Side-chain swaps in a minibinder against TnpV

The target is TnpV from Bacillaceae: MKNTLTYFKNKKGQLIPEIQTSNDPKYARPLGKWGKMALKYLQETNPIRFMELQMNGTLQEKMHKINDQAADKFLLIFDQLVEKDPAPITEDVLVKTRHLNHLKLQAEEFVRNEIYESLASQIPNDPY

The starting binder is: MSAELLRLLLLLLFYEMRQREKKRRRKGKSPPGESAAEARREAAVVEKLFLAFDNDDISREELEEVREMALEFLRSQ

Computed backbone of the complex, before any changes:
Amino acid sequence: MKNTLTYFKNKKGQLIPEIQTSNDPKYARPLGKWGKMALKYLQETNPIRFMELQMNGTLQEKMHKINDQAADKFLLIFDQLVEKDPAPITEDVLVKTRHLNHLKLQAEEFVRNEIYESLASQIPNDPY
Amino acid sequence: MSAELLRLLLLLLFYEMRQREKKRRRKGKSPPGESAAEARREAAVVEKLFLAFDNDDISREELEEVREMALEFLRSQ
Repeated sequence: MKNTLTYFKNKKGQLIPEIQTSNDPKYARPLGKWGKMALKYLQETNPIRFMELQMNGTLQEKMHKINDQAADKFLLIFDQLVEKDPAPITEDVLVKTRHLNHLKLQAEEFVRNEIYESLASQIPNDPY
Repeated sequence: MSAELLRLLLLLLFYEMRQREKKRRRKGKSPPGESAAEARREAAVVEKLFLAFDNDDISREELEEVREMALEFLRSQ
């Protein structure tokens, strides 16, 4: 369900693309950073479960689901952090950006920990 | 421009657009023209590019657009 790249003009006359990243679950598309993080964690902590998911063909679907849910969760947490601790009112772009980056890192830490906890709670211990 | 500076500028741009959208909602709906629809579409583009860039899910074409947006944003500061 991809749109082709189309453009619109903003008030300054610049062409701004209408861009959609693909979130189509169809097969071998690249994982984002959250999905790659989940995949690496699963491989390192439960290689038997990794092989089971790979062999039954559901590995990519599960990793993409984690990836997309994590991206949505990140936005939610980041918005909450910004509401509690807004960027300082200043003309200094670096001061604003440093603050926002600090909040971004906090949101990322929260999301990363949720991914790891979710995978750990779903890992079957021993097939036999 | 370094990739780290670009990422930080896109984060700032994303934040500024979300704050602008919150301000519009608090004032209620002003009579929207084409400019309000354009602003909403621009904010949606920035959000998608920010997420794509931050998630390492960005194409070369999208990265070039991000670079141009960041430079324009800097010039407007």

All structures and outcomes here are computed, and none has been confirmed by experiment.

True or false: glutamate in place of binder Lys48, with alanine in place of Leu49, would favor binding.

Prediction: False; it would disfavor binding. Neither original residue, both on helix 2, touches the target steadily, and the variant cannot be placed reliably, so contacts do not explain the loss. The starting binder remains the parent, the best design so far, on which the next step builds.

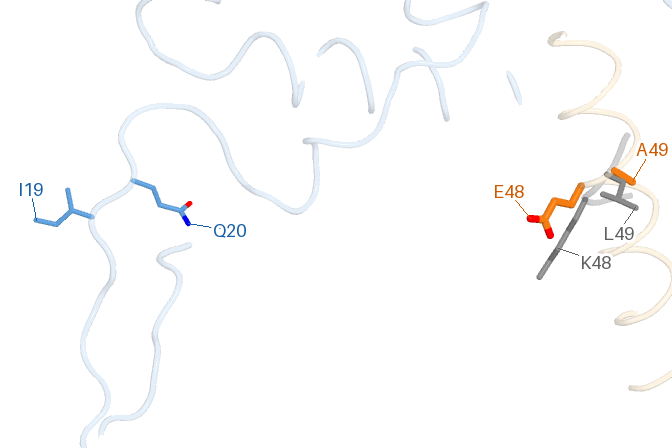
Glutamate in place of Lys48 and alanine in place of Leu49, with old side chains gray, new ones orange, and target Ile19 and Gln20 blue. Only one of the repeated predictions is pictured each time, with dashes for its possible hydrogen bonds; the text goes by what most predictions agree on, which may be fewer bonds.

How do aspartate in place of binder Arg18 and alanine in place of Val45 affect the bound state?

Prediction: It is greatly destabilised. Arg18, on helix 1, forms a salt bridge with target Asp79, whereas Val45 has no steady partner. The variant's pose is uncertain, but trading that bridge for two neighbouring negative charges is a plausible cause.

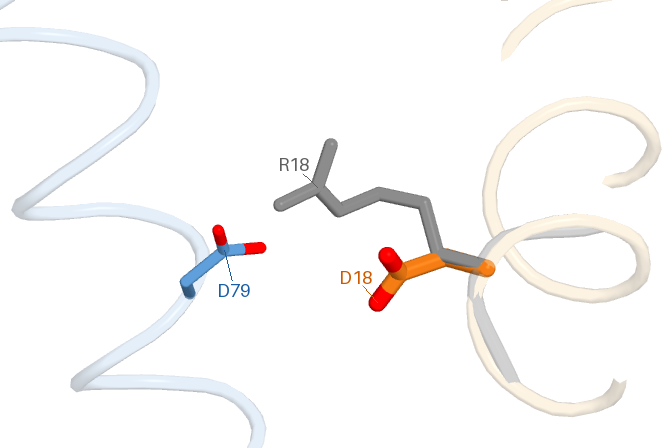
Aspartate in place of Arg18, overlaid on the parent's pose beside target Asp79.

Do tryptophan in place of binder Val45 and phenylalanine in place of Leu51 leave binding better or worse than the parent's?

Prediction: Better. On helix 2, Leu51 rests against target Leu75; Phe51 reaches both Leu75 and Phe74 as the pose shifts. Binder Asp54 also settles against target Lys33, while binder Leu12 leaves target Val93. Trp45 makes no steady contact, so fuller coverage of the hydrophobic patch by Phe51 is the likelier explanation, though neither swap is tested alone. Both carry forward.

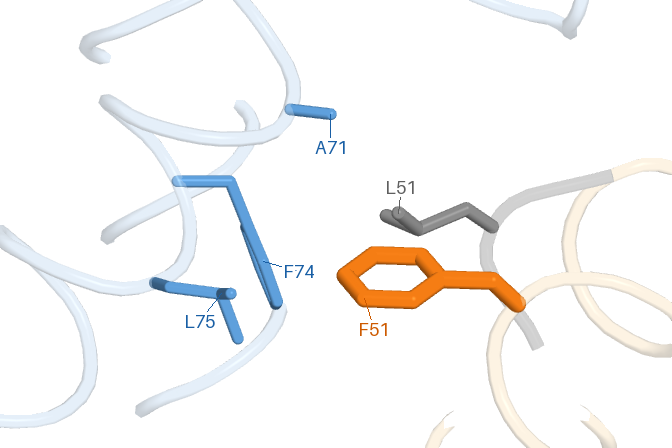
Phenylalanine in place of Leu51, with target Ala71, Phe74 and Leu75.

Is tryptophan in place of binder Asp54, with valine in place of Asp57, neutral for binding?

Prediction: No, it is highly detrimental. Asp54, on helix 2, bridges to target Lys33 and Lys104 despite the like charge of nearby Glu108, while loop residue Asp57 only grazes target Pro30. No dependable pose emerges, perhaps because uncharged tryptophan cannot replace those salt bridges.

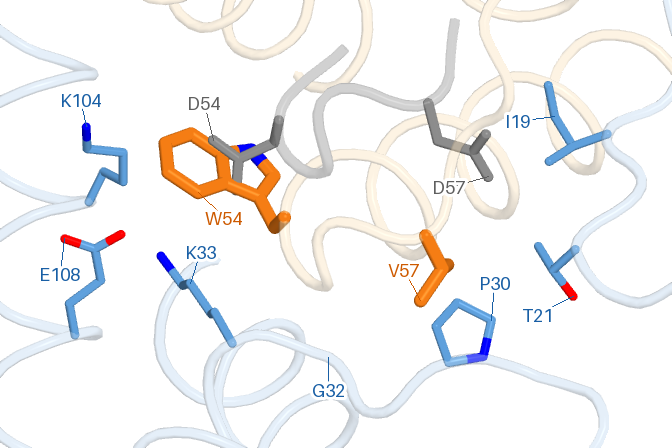
Tryptophan in place of Asp54 and valine in place of Asp57, with target Pro30, Lys33, Lys104 and Glu108.

True or false: relative to the parent, methionine in place of binder Leu8 and glutamine in place of Arg18 would favor binding.

Prediction: False; they would strongly disfavor it. Leu8, on helix 1, lies against target Thr97 and Asn101, and Arg18 pairs with target Asp79. Glutamine lacks the charge for that pairing, and methionine is more flexible than leucine. Either could matter, as the new contacts are unresolved.

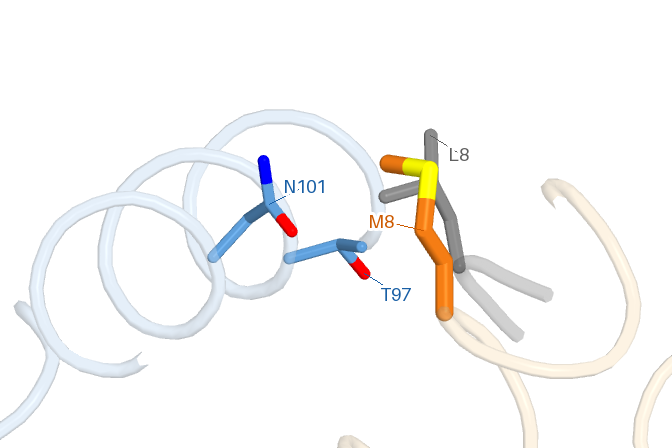
Methionine in place of Leu8, with target Thr97 and Asn101.

What happens to the bound state with serine in place of binder Leu11 and leucine in place of Ser59?

Prediction: It is severely destabilised. Leu11, on helix 1, nestles among target Leu100, Asn101 and Lys104, while Ser59 sits in a loop without a lasting contact. The variant has no clear placement; small, polar serine probably cannot fill the space Leu11 leaves.

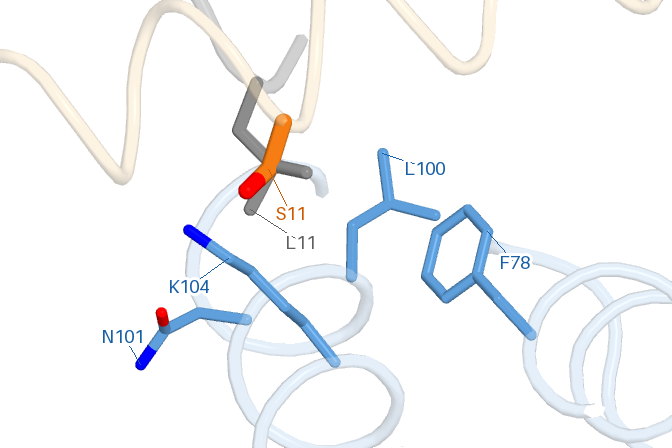
Serine in place of Leu11, with target Phe78, Leu100, Asn101 and Lys104.

Is binding better or worse with glutamine in place of binder Asn55 and leucine in place of Glu62?

Prediction: Far worse. On helix 2, Gln55 still touches target Gly32 but loses asparagine's hydrogen bond to the target's Lys33 backbone, possibly because it is too long. On helix 3, Leu62 meets target Leu5, Pro17 and Ile19, where glutamate has no steady contact. Binder Glu38 and Trp45 gain contacts too, so touching more of the target need not improve a design.

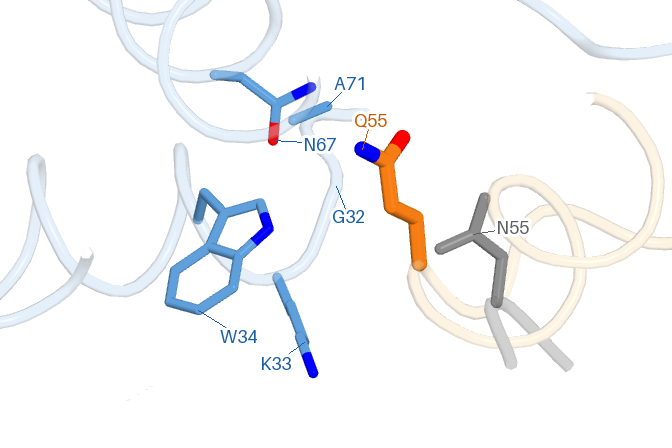
Glutamine in place of Asn55, with target Gly32, Lys33 and Trp34.

Is histidine in place of binder Lys22, with tyrosine in place of Glu61, a neutral change?

Prediction: No, it is detrimental. On helix 1, Lys22's salt bridge to target Asp79 gives way to a hydrogen bond and packing from histidine. Position 61 has no steady partner either way. The pose shifts and contacts rearrange, with binder Phe50 leaving target Phe74. Mostly uncharged histidine may suit this acidic spot less well.

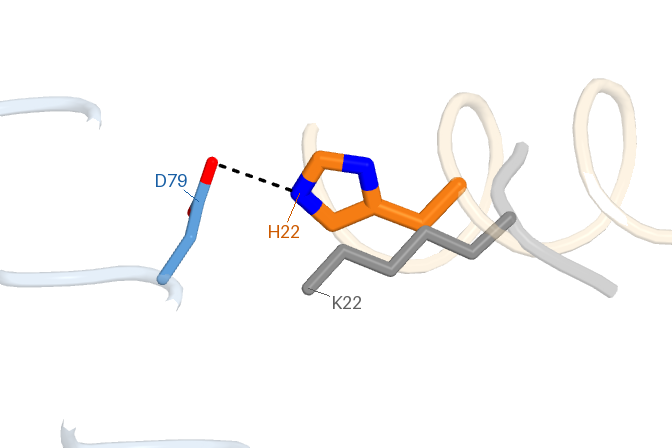
Histidine in place of Lys22, with target Asp79.

True or false: isoleucine in place of binder Glu62 would favor binding.

Prediction: False; it would disfavor binding. Ile62 gains a contact with target Leu5, and binder Trp45 and Lys48 engage target Ile19. These additions do not explain the loss, but both hydrophobic replacements at position 62 reach the target's N-terminal stretch, and both designs fall behind the parent.

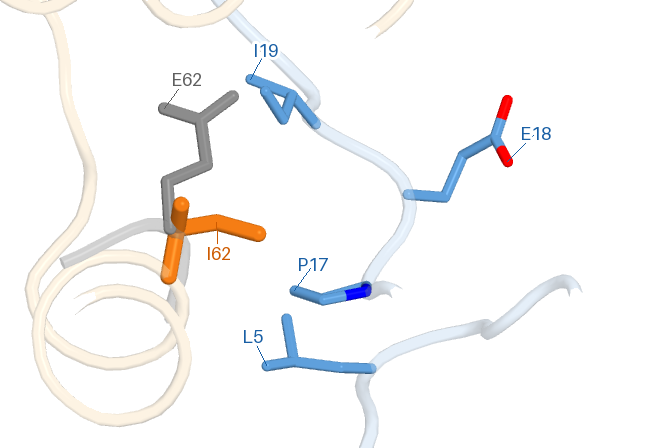
Isoleucine in place of Glu62, with the parent overlaid on the new pose near target Leu5, Pro17, Glu18 and Ile19.

How do aspartate in place of binder Leu12 and aspartate in place of Glu68 affect the bound state?

Prediction: It is greatly destabilised. Leu12, on helix 1, leans on target Lys96. Asp12 keeps that contact, adds a salt bridge to it and touches target Thr97, but the pose shifts and binder Gln77 leaves target Val93. Position 68 has no steady contact before or after. Partly burying a charge may cost more than the bridge repays.

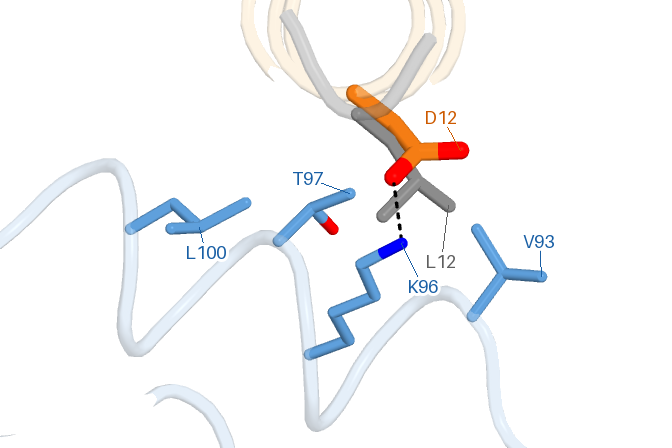
Aspartate in place of Leu12, with target Val93, Lys96, Thr97 and Leu100.

Do leucine in place of binder Tyr15 and leucine in place of Glu65 leave binding better or worse?

Prediction: Far worse. Tyr15, on helix 1, spans target Val82 and Leu100, while Glu65, on helix 3, has no regular partner. The variant cannot be positioned with confidence. Branched leucine may fit poorly where a flat ring lies, although the second swap could contribute.

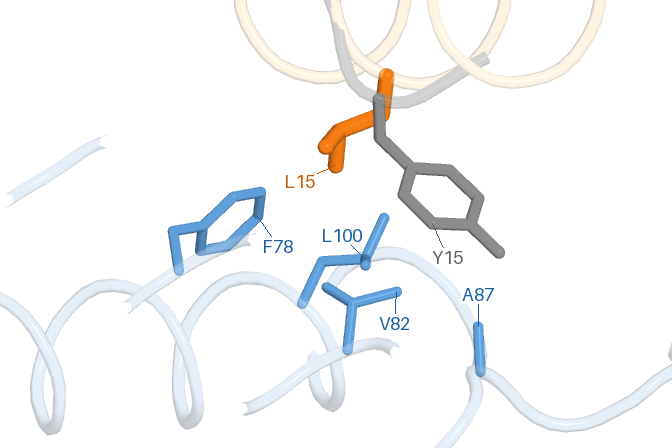
Leucine in place of Tyr15, overlaid on the parent's pose with target Phe78, Val82, Ala87 and Leu100.

Is methionine in place of binder Phe14, with histidine in place of Tyr15, neutral for binding?

Prediction: No, it is beneficial. Met14 keeps target Leu75 but gives up Phe78, and His15 keeps target Leu100 but gives up Val82. Meanwhile, binder Leu11 gains target Phe78, and binder Leu12 gains target Thr97 and Leu100. Slimmer side chains may let helix 1 seat its leucines more closely while retaining a ring at position 15. The credit belongs to the pair, and both join the parent.

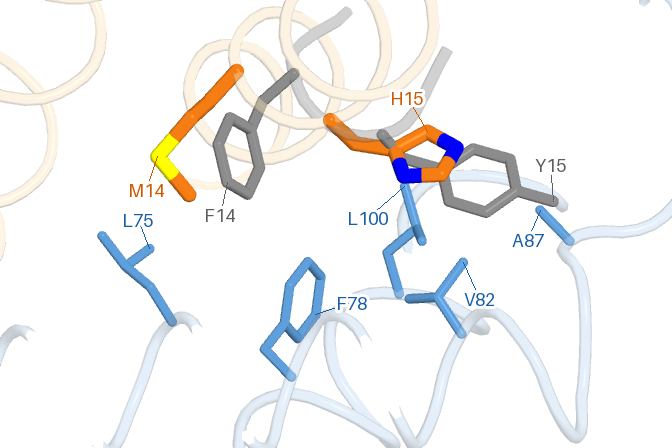
Methionine in place of Phe14 and histidine in place of Tyr15, with target Leu75, Phe78, Val82 and Leu100.

True or false: isoleucine in place of binder Arg18 and aspartate in place of Glu47 would favor binding.

Prediction: False; they would strongly disfavor it. Both original residues touch target Leu75, and Arg18 also bridges to target Asp79. The new pose is unreliable. Aspartate, glutamine and isoleucine at position 18 all accompany large losses, which suggests that arginine's charge and reach matter, though each comes with a second swap.

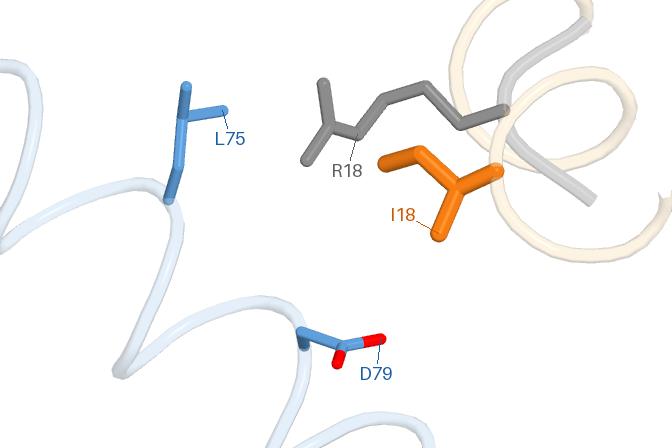
Isoleucine in place of Arg18, with target Leu75 and Asp79.

What does serine in place of binder Asn55 do to the bound state?

Prediction: It is stabilised. Ser55 keeps the contact with target Gly32 and the hydrogen bond to the Lys33 backbone, and now also packs against Lys33. Salt bridges appear from binder Lys22 to target Glu83 and from binder Asp57 to target Lys36. Binder Trp45 leaves target Phe8 and Ile16, and binder Arg20 moves away from the like charge of target Lys11. A short hydrogen-bonding side chain seems to fit this target loop, consistent with the longer glutamine faring badly. Serine carries forward.

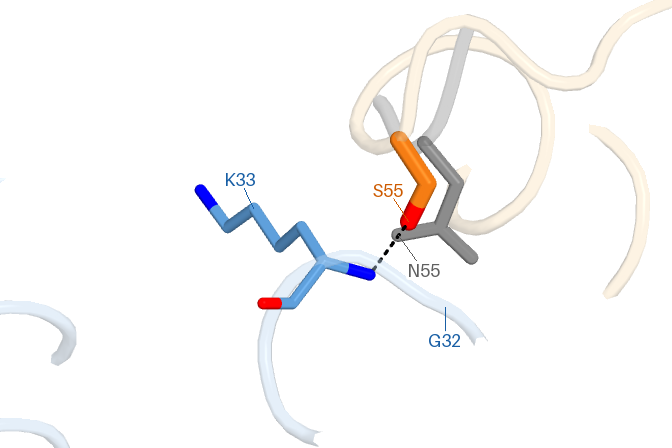
Serine in place of Asn55, with target Gly32 and Lys33.

Does alanine in place of binder Arg40 leave binding better or worse than the parent's?

Prediction: Neither; binding looks about equal. Neither side chain at this helix 2 position holds a target contact, which probably explains the tolerance. Elsewhere, binder Glu47 gains target Leu75, and binder Lys22 loses its bridge to target Glu83. The parent keeps arginine.

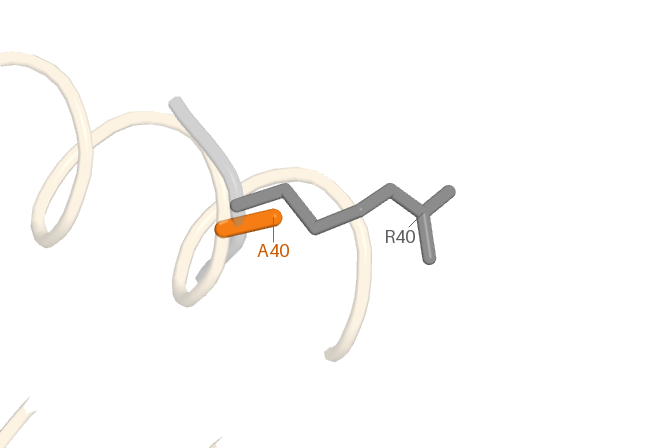
Alanine in place of Arg40, with no target residue near enough to draw.

Is phenylalanine in place of binder Asp57, with isoleucine in place of Ala70, a neutral change?

Prediction: No, it is detrimental. Phe57 lies along target Pro30, Leu31 and Gly32 but forfeits aspartate's salt bridge to Lys36. Position 70, on helix 3, makes no steady contact either way, though nearby Leu74 loses target Val93, and helix 2 gains contacts with the target's N-terminal stretch. The lost bridge may outweigh the new packing, but this step does not separate the swaps.

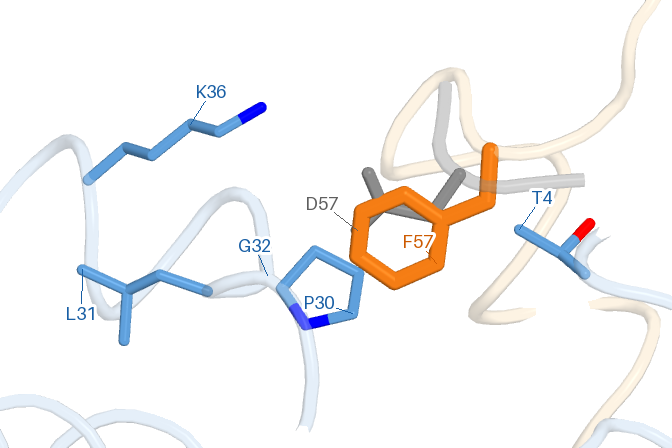
Phenylalanine in place of Asp57, with the parent overlaid on the new pose near target Pro30, Leu31, Gly32 and Lys36.

The best design overall carries Met14, His15, Trp45, Phe51 and Ser55, and is predicted to bind far better than the start: MSAELLRLLLLLLMHEMRQREKKRRRKGKSPPGESAAEARREAAWVEKLFFAFDSDDISREELEEVREMALEFLRSQ

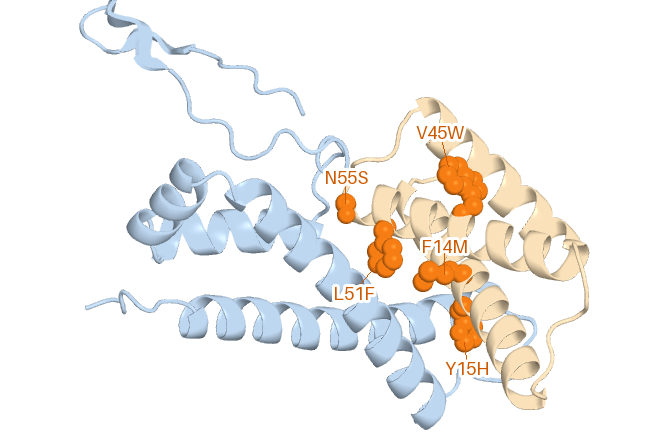
The final complex, with the target pale blue, the binder pale orange, and side chains that differ from the start as orange spheres.

The predictions favor a largely hydrophobic centre against the target's helices. On binder helix 1, leucines at 8, 11 and 12 cover target Phe78 and the surface from Thr97 to Lys104. Methionine at 14 meets target Leu75, and a compact ring at 15 meets target Leu100 and, in the final complex, Val82 again. On helix 2, phenylalanines at 50 and 51 cover the patch around target Phe74.

Around that centre, they favor matched charges: binder Arg18 and Lys22 opposite target Asp79 and Glu83, and acidic binder residues at 16, 54 and 57 opposite the target's lysines. Binder position 55 does best with a small side chain that hydrogen-bonds to the target's Lys33 backbone.

They argue against removing binder Arg18 or Asp54, putting small polar residues at 11 or 12, or adding hydrophobic bulk at 62, although most of these warnings rest on paired swaps. Close packing and intact salt bridges at the main site appear to count for more than extra contacts with the target's N-terminal stretch.